# A minibinder for DNA polymerase-3 subunit epsilon

The target is DNA polymerase-3 subunit epsilon from Actinomycetes.

Target sequence: MRWPFRKSNAALAAEVPDGGLRHYLATPPPPRTCPIEDLPLLAIDFETTGLDADRDHIVSAGMLDVEGLTIPLGSAANILVNPGHDVGQSAVIHQLTDDELLADGVPLAEALDLVFDRLAGRVLLAHHCAVEVGFLTVAVRRLHGIQIDLPAIDTLTLGHRALGMDEDHPPDALRLWRLRRRSSLPTYRGHDAVVDALACAELWLALAQELRIGTLRQALRWS

Starting binder: MLKLVYDLDKGILTAYNEKGEILLKVNLRTPEGVERLEEEKGQKLIDAFENDEDVSIEFLRPEQR

This is the structural model for those sequences.
């Protein structure tokens, strides 16, 4: 439920600097009636130091476009985030010594602009989207003092619906790989953020078929 | 452009090369088919990221009756 005085994302766009976040806020999302065959999504997986968006930090963001029923793998991107500004000098030193051959991470504010620029005109897709939504909204509040609306499709809750909402399930039944196995999807080697974003995107399309989801409205209602 | 096509109603994944020729056709309902797909798909993801190749995955709509 929204309070009558909360600004829309479009109204908030003027309150942030030019960049990816403004682009996202200023770009209309797909209409709620959008058929899934035409629905643009951005699948995101964050690797973090923990699950508490107020205390933990994003380490990497894997991203992948979903265009209706198609996943263009050429859209895959991975962003490494430098935790040095948020975690102190010793944490930065340890990471530099172990991962010198990998690309250096970017500052959090730059990573967020890259993510939001990709998200403009799309709907966020994640497995257990409270994590991605939580980290994004906390970071935006801290950097810009605003509260944004960030609708997301959640394969965890859709998976729960597919299993049967009123049945007892094993504790790990809603893990990404368990739901994928249930849907006859392959298990991937490697567990970086891009691979997990791909795994989520494939699971979404399988669950949308199983649940007969036809529109964005229905996907969001059941997420 | 490489194209991977899921037919979940039939439990089949088919991979096509740029000429439309079948490179791989696996039964997703068998452990052997899934394992082979995992090896092929992992390398294609790496190749797409590093080489900017266009690889797409498509899910077929189920036929309606």

None of these binders has been made or tested, and every structure and binding effect is a prediction.

## The binder's loops and edge strand

Should the D52N variant, which changes a binder loop aspartate with no lasting target contact, bind worse than the starting design?

No, it is predicted to bind better. Asn52 makes no lasting contact in this model either, so the contacts do not explain the gain. This variant becomes the parent, the best design so far, on which the next mutations are made.

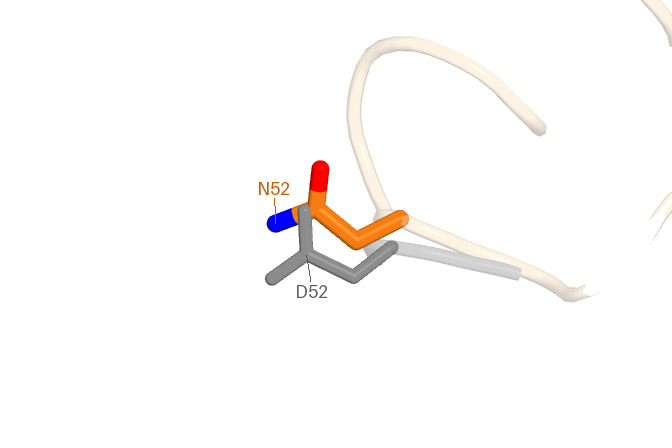
D52N, with the old binder laid onto the new pose, the old side chain gray and the new one orange; target residues, otherwise blue, are too distant to be drawn. Each close-up shows one of several predicted models, with close polar atoms joined by dashes; the discussion ignores those that don't recur across predictions.

Do F59L and P62T together damage binding? Binder Phe59, on the edge strand, pairs its backbone with target Leu69 and rests against Leu185, Glu202 and Leu205, while binder Pro62, in the following loop, meets target Gln209.

They do; predicted binding suffers badly. The binder cannot be placed reliably, so there are no new contacts to read. Leucine may underfill the space the ring occupies, but either mutation could be responsible. Neither is kept.

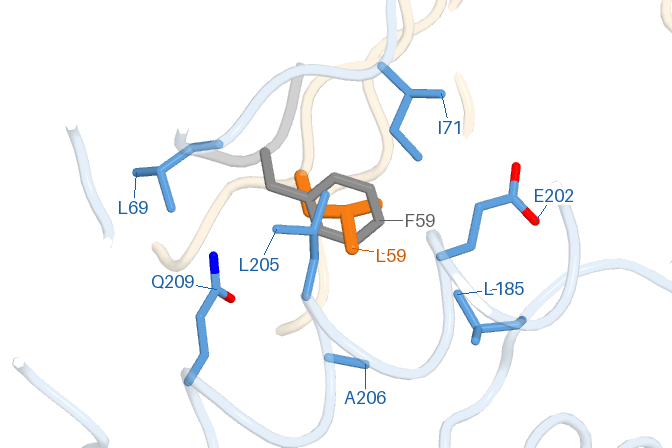
F59L, with target Leu69, Leu185, Glu202 and Leu205 among the surrounding residues.

What does L8F do to affinity? It replaces a binder loop leucine that lies against Ala206 and Gln209 on a target helix.

Predicted affinity decreases sharply, and no dependable bound arrangement emerges. The space beside the helix may fit leucine but not a larger, rigid ring. Leu8 stays.

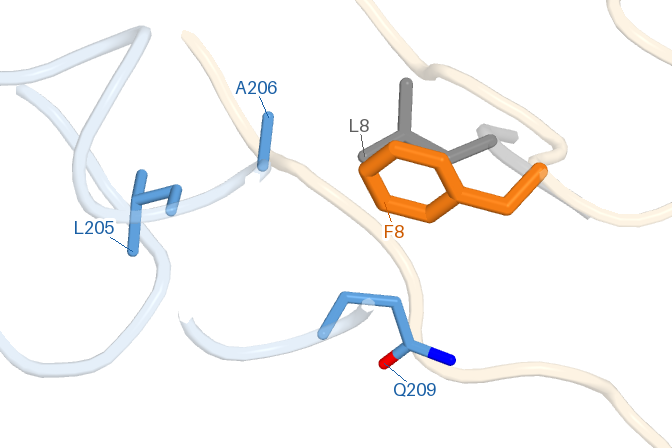
L8F beside target Leu205, Ala206 and Gln209.

Is P62Q worth making, given that the binder's proline sits against target Gln209?

Probably not; binding is predicted to fall. Gln62 finds no steady partner, and binder Leu8 also loses touch with Gln209, although binder Arg61 gains a hydrogen bond to the backbone of target Ile213. Proline's rigid ring probably helps hold this loop against the target, and the parent keeps it.

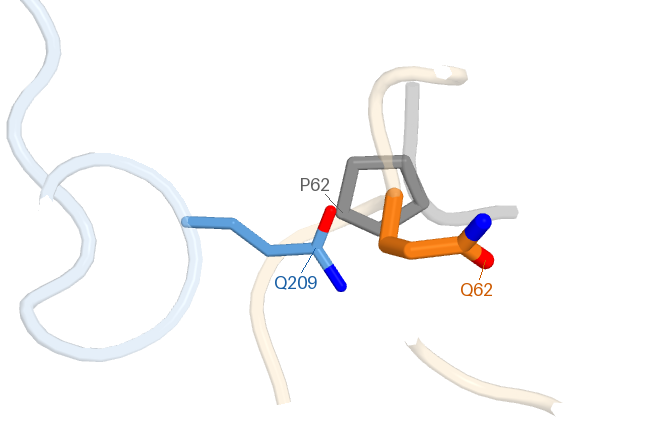
P62Q beside target Gln209.

## The helix face and nearby loops

Would L45I, at a binder helix leucine that touches target Tyr188 in the parent, tighten or loosen the grip?

Neither, the prediction suggests. Ile45 has no persistent contact, while binder Tyr6 gains one with target Glu202. These small changes may offset each other, or the leucine's contact may matter little. The parent is unchanged.

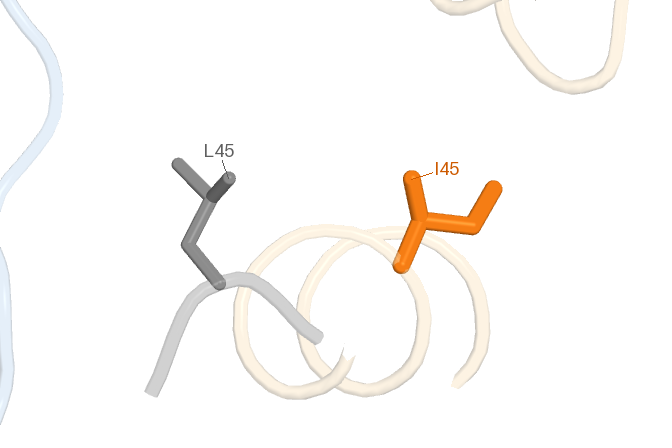
L45I, with the old binder overlaid on the new pose and no target residue near enough to show.

Should a variant with I46V and F49A bind worse than the parent? On the binder helix, Ile46 touches target Tyr188 and Arg189, and Phe49 covers a nonpolar target patch of Leu73, Ala76, Val194, Val195 and Leu198.

No, it is expected to bind about the same. Val46 meets Tyr188 and Val195, Ala49 retains only Leu73, and binder Glu53 gains a backbone hydrogen bond with target Gly74. The large ring seems dispensable here, although the other changes may compensate for its loss. The pair is not carried forward.

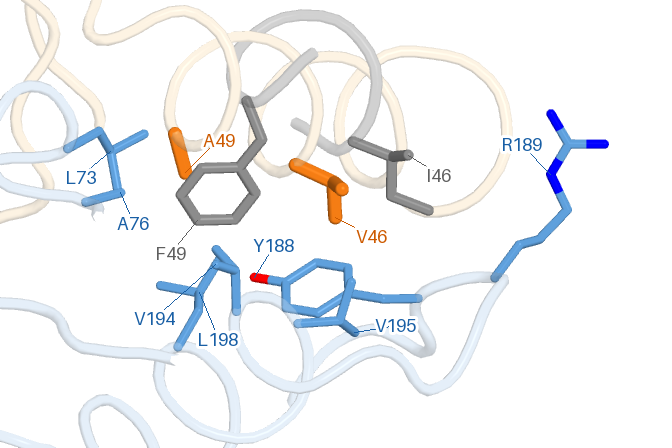
I46V and F49A, with target residues including Leu73, Tyr188, Val194 and Val195.

Does combining L28G with P62V harm binding? Both are binder loop positions: Leu28 just grazes target Ser184, and Pro62 rests on target Gln209.

It does; modelled binding is far weaker, and the binder's position becomes uncertain. Glycine may loosen one loop while the loss of proline frees the other. That would fit the setback with P62Q, but the two effects cannot be separated here. Both mutations are dropped.

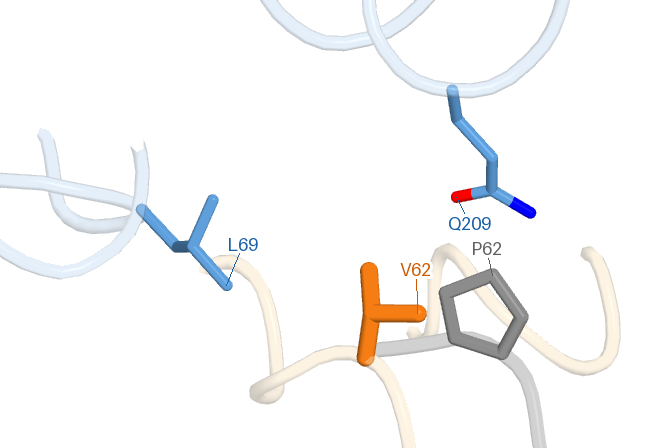
P62V with target Leu69 and Gln209.

How does affinity respond when F49A is paired with R61P? Binder Phe49 covers the nonpolar patch around target Leu73, while binder loop residue Arg61 touches target Leu69 and forms a salt bridge with target Glu37.

Predicted affinity increases greatly. Ala49 only brushes Leu73, Ala76 and Val194, and Pro61 keeps the Leu69 contact without the salt bridge, so the contacts alone do not account for the gain. Proline may stiffen the loop just past the edge strand. The neutral result for F49A with I46V hints at a role for R61P, but neither mutation is tried alone. Both enter the parent.

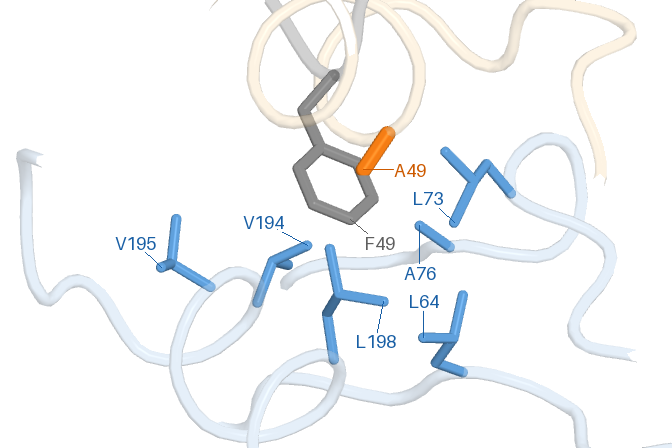
F49A amid target Leu64, Leu73, Ala76, Val194, Val195 and Leu198.

## Around the target's Leu185, Pro186 and Thr187

Is F59W worth it? The binder's phenylalanine nestles against target Leu185, Glu202 and Leu205, with its backbone bonded to Leu69.

Probably not; a steep fall in binding is predicted, with no trustworthy placement of the binder. Tryptophan may be too bulky for this site. Together with the variant containing F59L, this suggests a close fit for phenylalanine, which stays.

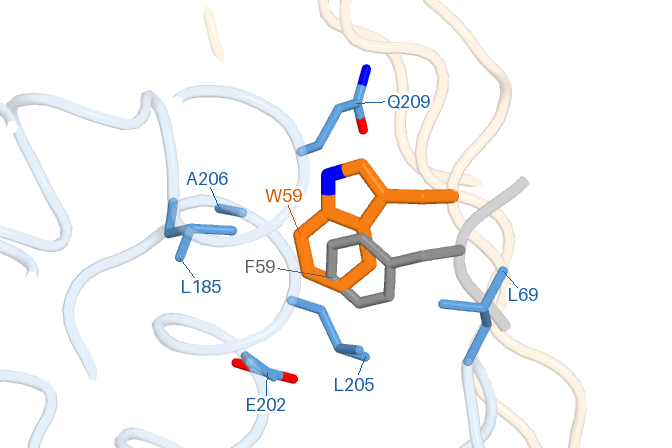
F59W among target Leu69, Leu185, Glu202, Leu205, Ala206 and Gln209.

Would E38V tighten or loosen the hold on the target? This binder helix glutamate lies along target Pro186 and Thr187 and hydrogen-bonds to the Thr187 backbone.

Loosen it, and by a lot, according to the prediction. Val38 touches only Thr187 and cannot form the hydrogen bond. Binder Tyr6 gains packing and a hydrogen bond with target Glu202, but these apparently do not make up the loss. The mutation is set aside.

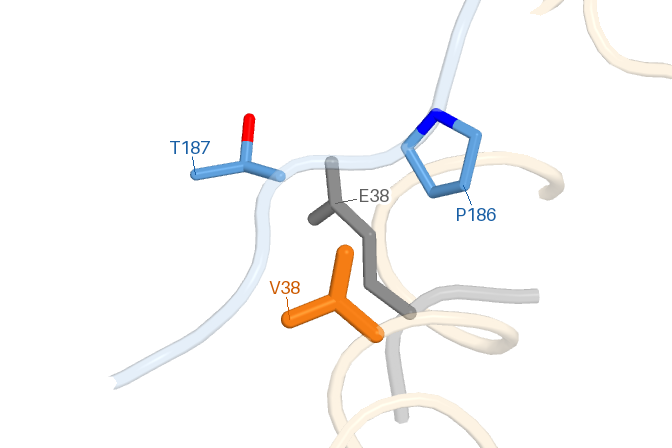
E38V next to target Pro186 and Thr187.

Should E38L, which puts a longer nonpolar side chain in place of that same hydrogen-bonding glutamate, bind worse than the parent?

Yes, it is predicted to bind far worse. Leu38 reaches target Pro186 but loses Thr187. Valine and leucine each preserve some packing and both give up the hydrogen bond, which suggests that this bond is what makes glutamate valuable. Glu38 remains.

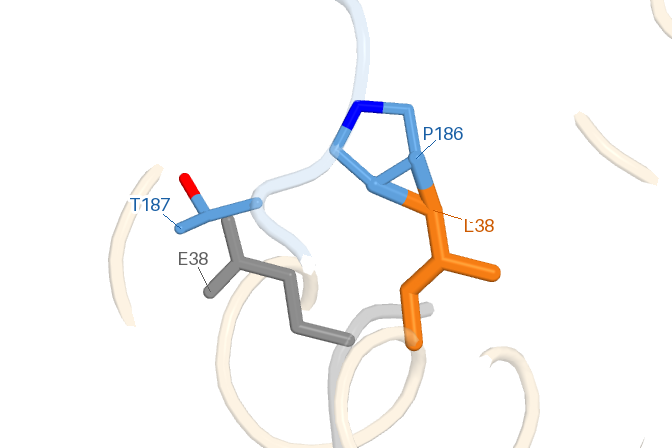
E38L next to target Pro186 and Thr187.

## The C-terminal turn of the binder helix

Does A48I, which enlarges a binder alanine lying against target Leu73, damage binding?

It does; computed binding suffers. Despite its size, Ile48 has no stable target contact, though binder Gln43 now touches target Arg189. A branched side chain may not fit where the methyl group sits, and could nudge the helix aside. The parent retains Ala48.

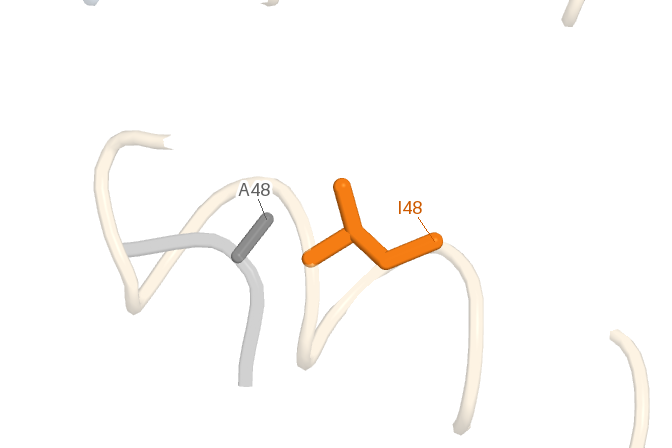
A48I, with the old binder superimposed on the new pose and no target residue within drawing range.

What is the effect of E50H on affinity? The binder's glutamate sits close to target Asp192, another negative charge.

Affinity is predicted to increase. His50 hydrogen-bonds to Asp192 and leans on target Val194, and binder Phe59 gains contact with target Ala206. The likely reason is that a repulsion gives way to a favorable polar pairing. E50H joins the parent.

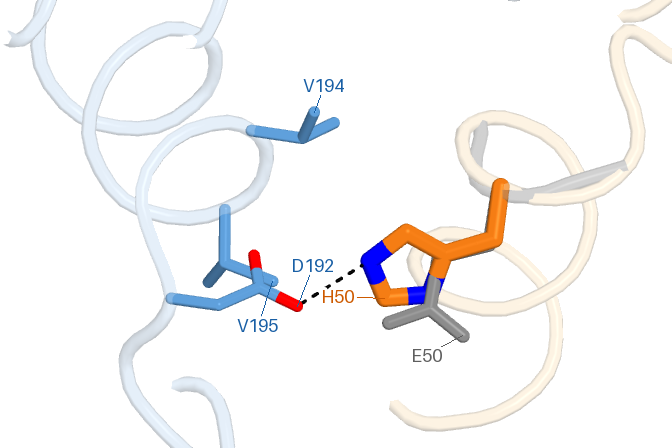
E50H with target Asp192, Val194 and Val195.

## The strand pairing and the binder's Leu8 loop

Are L8Q and I57V worth making together? Binder Leu8 touches target Ala206 and Gln209, while Ile57, on the edge strand, pairs its backbone with target Ile71 and sets its side chain against Leu73.

Probably not; binding is predicted to drop a long way. Gln8 keeps the same neighbors and Val57 keeps the backbone bond, but the valine packs against Ile71 instead of Leu73, and binder Ala48 loses Leu73 too. A polar group at position 8, thinner cover over Leu73, or both could be the cause. Neither mutation is kept.

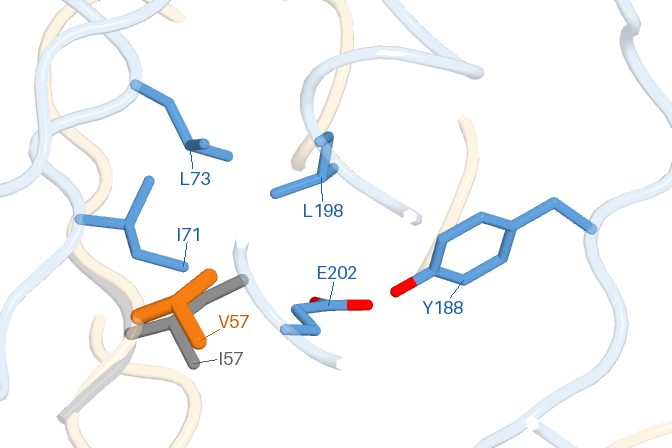
I57V with target Ile71, Leu73, Tyr188, Leu198 and Glu202.

Would I57E tighten or loosen the grip, replacing the isoleucine that bonds to target Ile71 and touches Leu73?

It is expected to loosen it greatly. The binder adopts a different pose, in which Glu57 has no steady target contact, not even the backbone pairing. A charge is probably too costly to bury in this nonpolar seam. Ile57 stays.

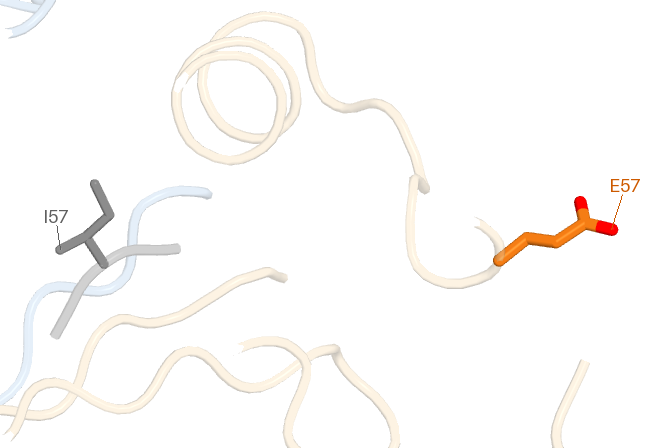
I57E, with the old binder laid over the new pose and no target residue close enough to appear.

## The interface as a whole

The best design carries D52N, F49A, R61P and E50H. It is predicted to bind far better than the starting binder, and its interface is modelled with confidence.

Best design: MLKLVYDLDKGILTAYNEKGEILLKVNLRTPEGVERLEEEKGQKLIDAAHNNEDVSIEFLPPEQR

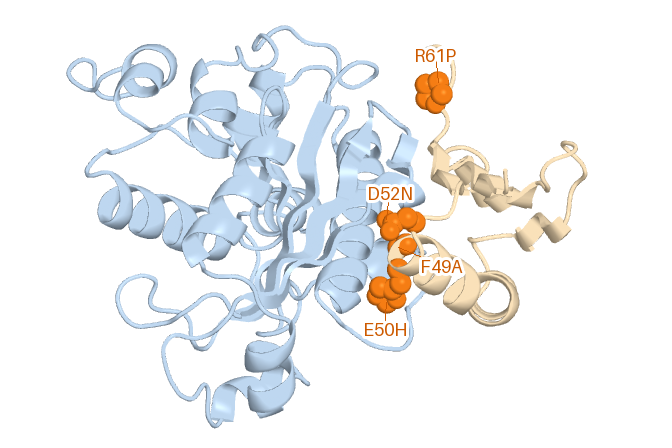
The whole final complex, with the target pale blue, the binder pale orange and the side chains that differ from the start as orange spheres.

What does this target want from a binder?

The predictions favor an edge strand in which binder Val55, Ile57 and Phe59 pair their backbones with target Leu73, Ile71 and Leu69. Nonpolar side chains of closely matched size appear to secure it, with isoleucine at 57 against target Leu73 and phenylalanine at 59 between target Leu185 and the helix bearing Leu205. Binder Leu8 and Pro62 rest on that same helix around Gln209.

On the binder helix, they favor polar partners for the target's loop: glutamate at 38 for the Thr187 backbone and histidine at 50 for Asp192. Position 48 does better small, while 45, 46 and 49 seem more tolerant. Alanine at 49 and proline at 61 are favored as a pair. Asparagine is preferred to aspartate at 52, and in the final model it hydrogen-bonds to the backbone of target Gly74 and Ala76.

The predictions argue against extra bulk at binder positions 8, 48 and 59, a nonpolar residue at 38, a negative charge at 50 or 57, and replacing Pro62.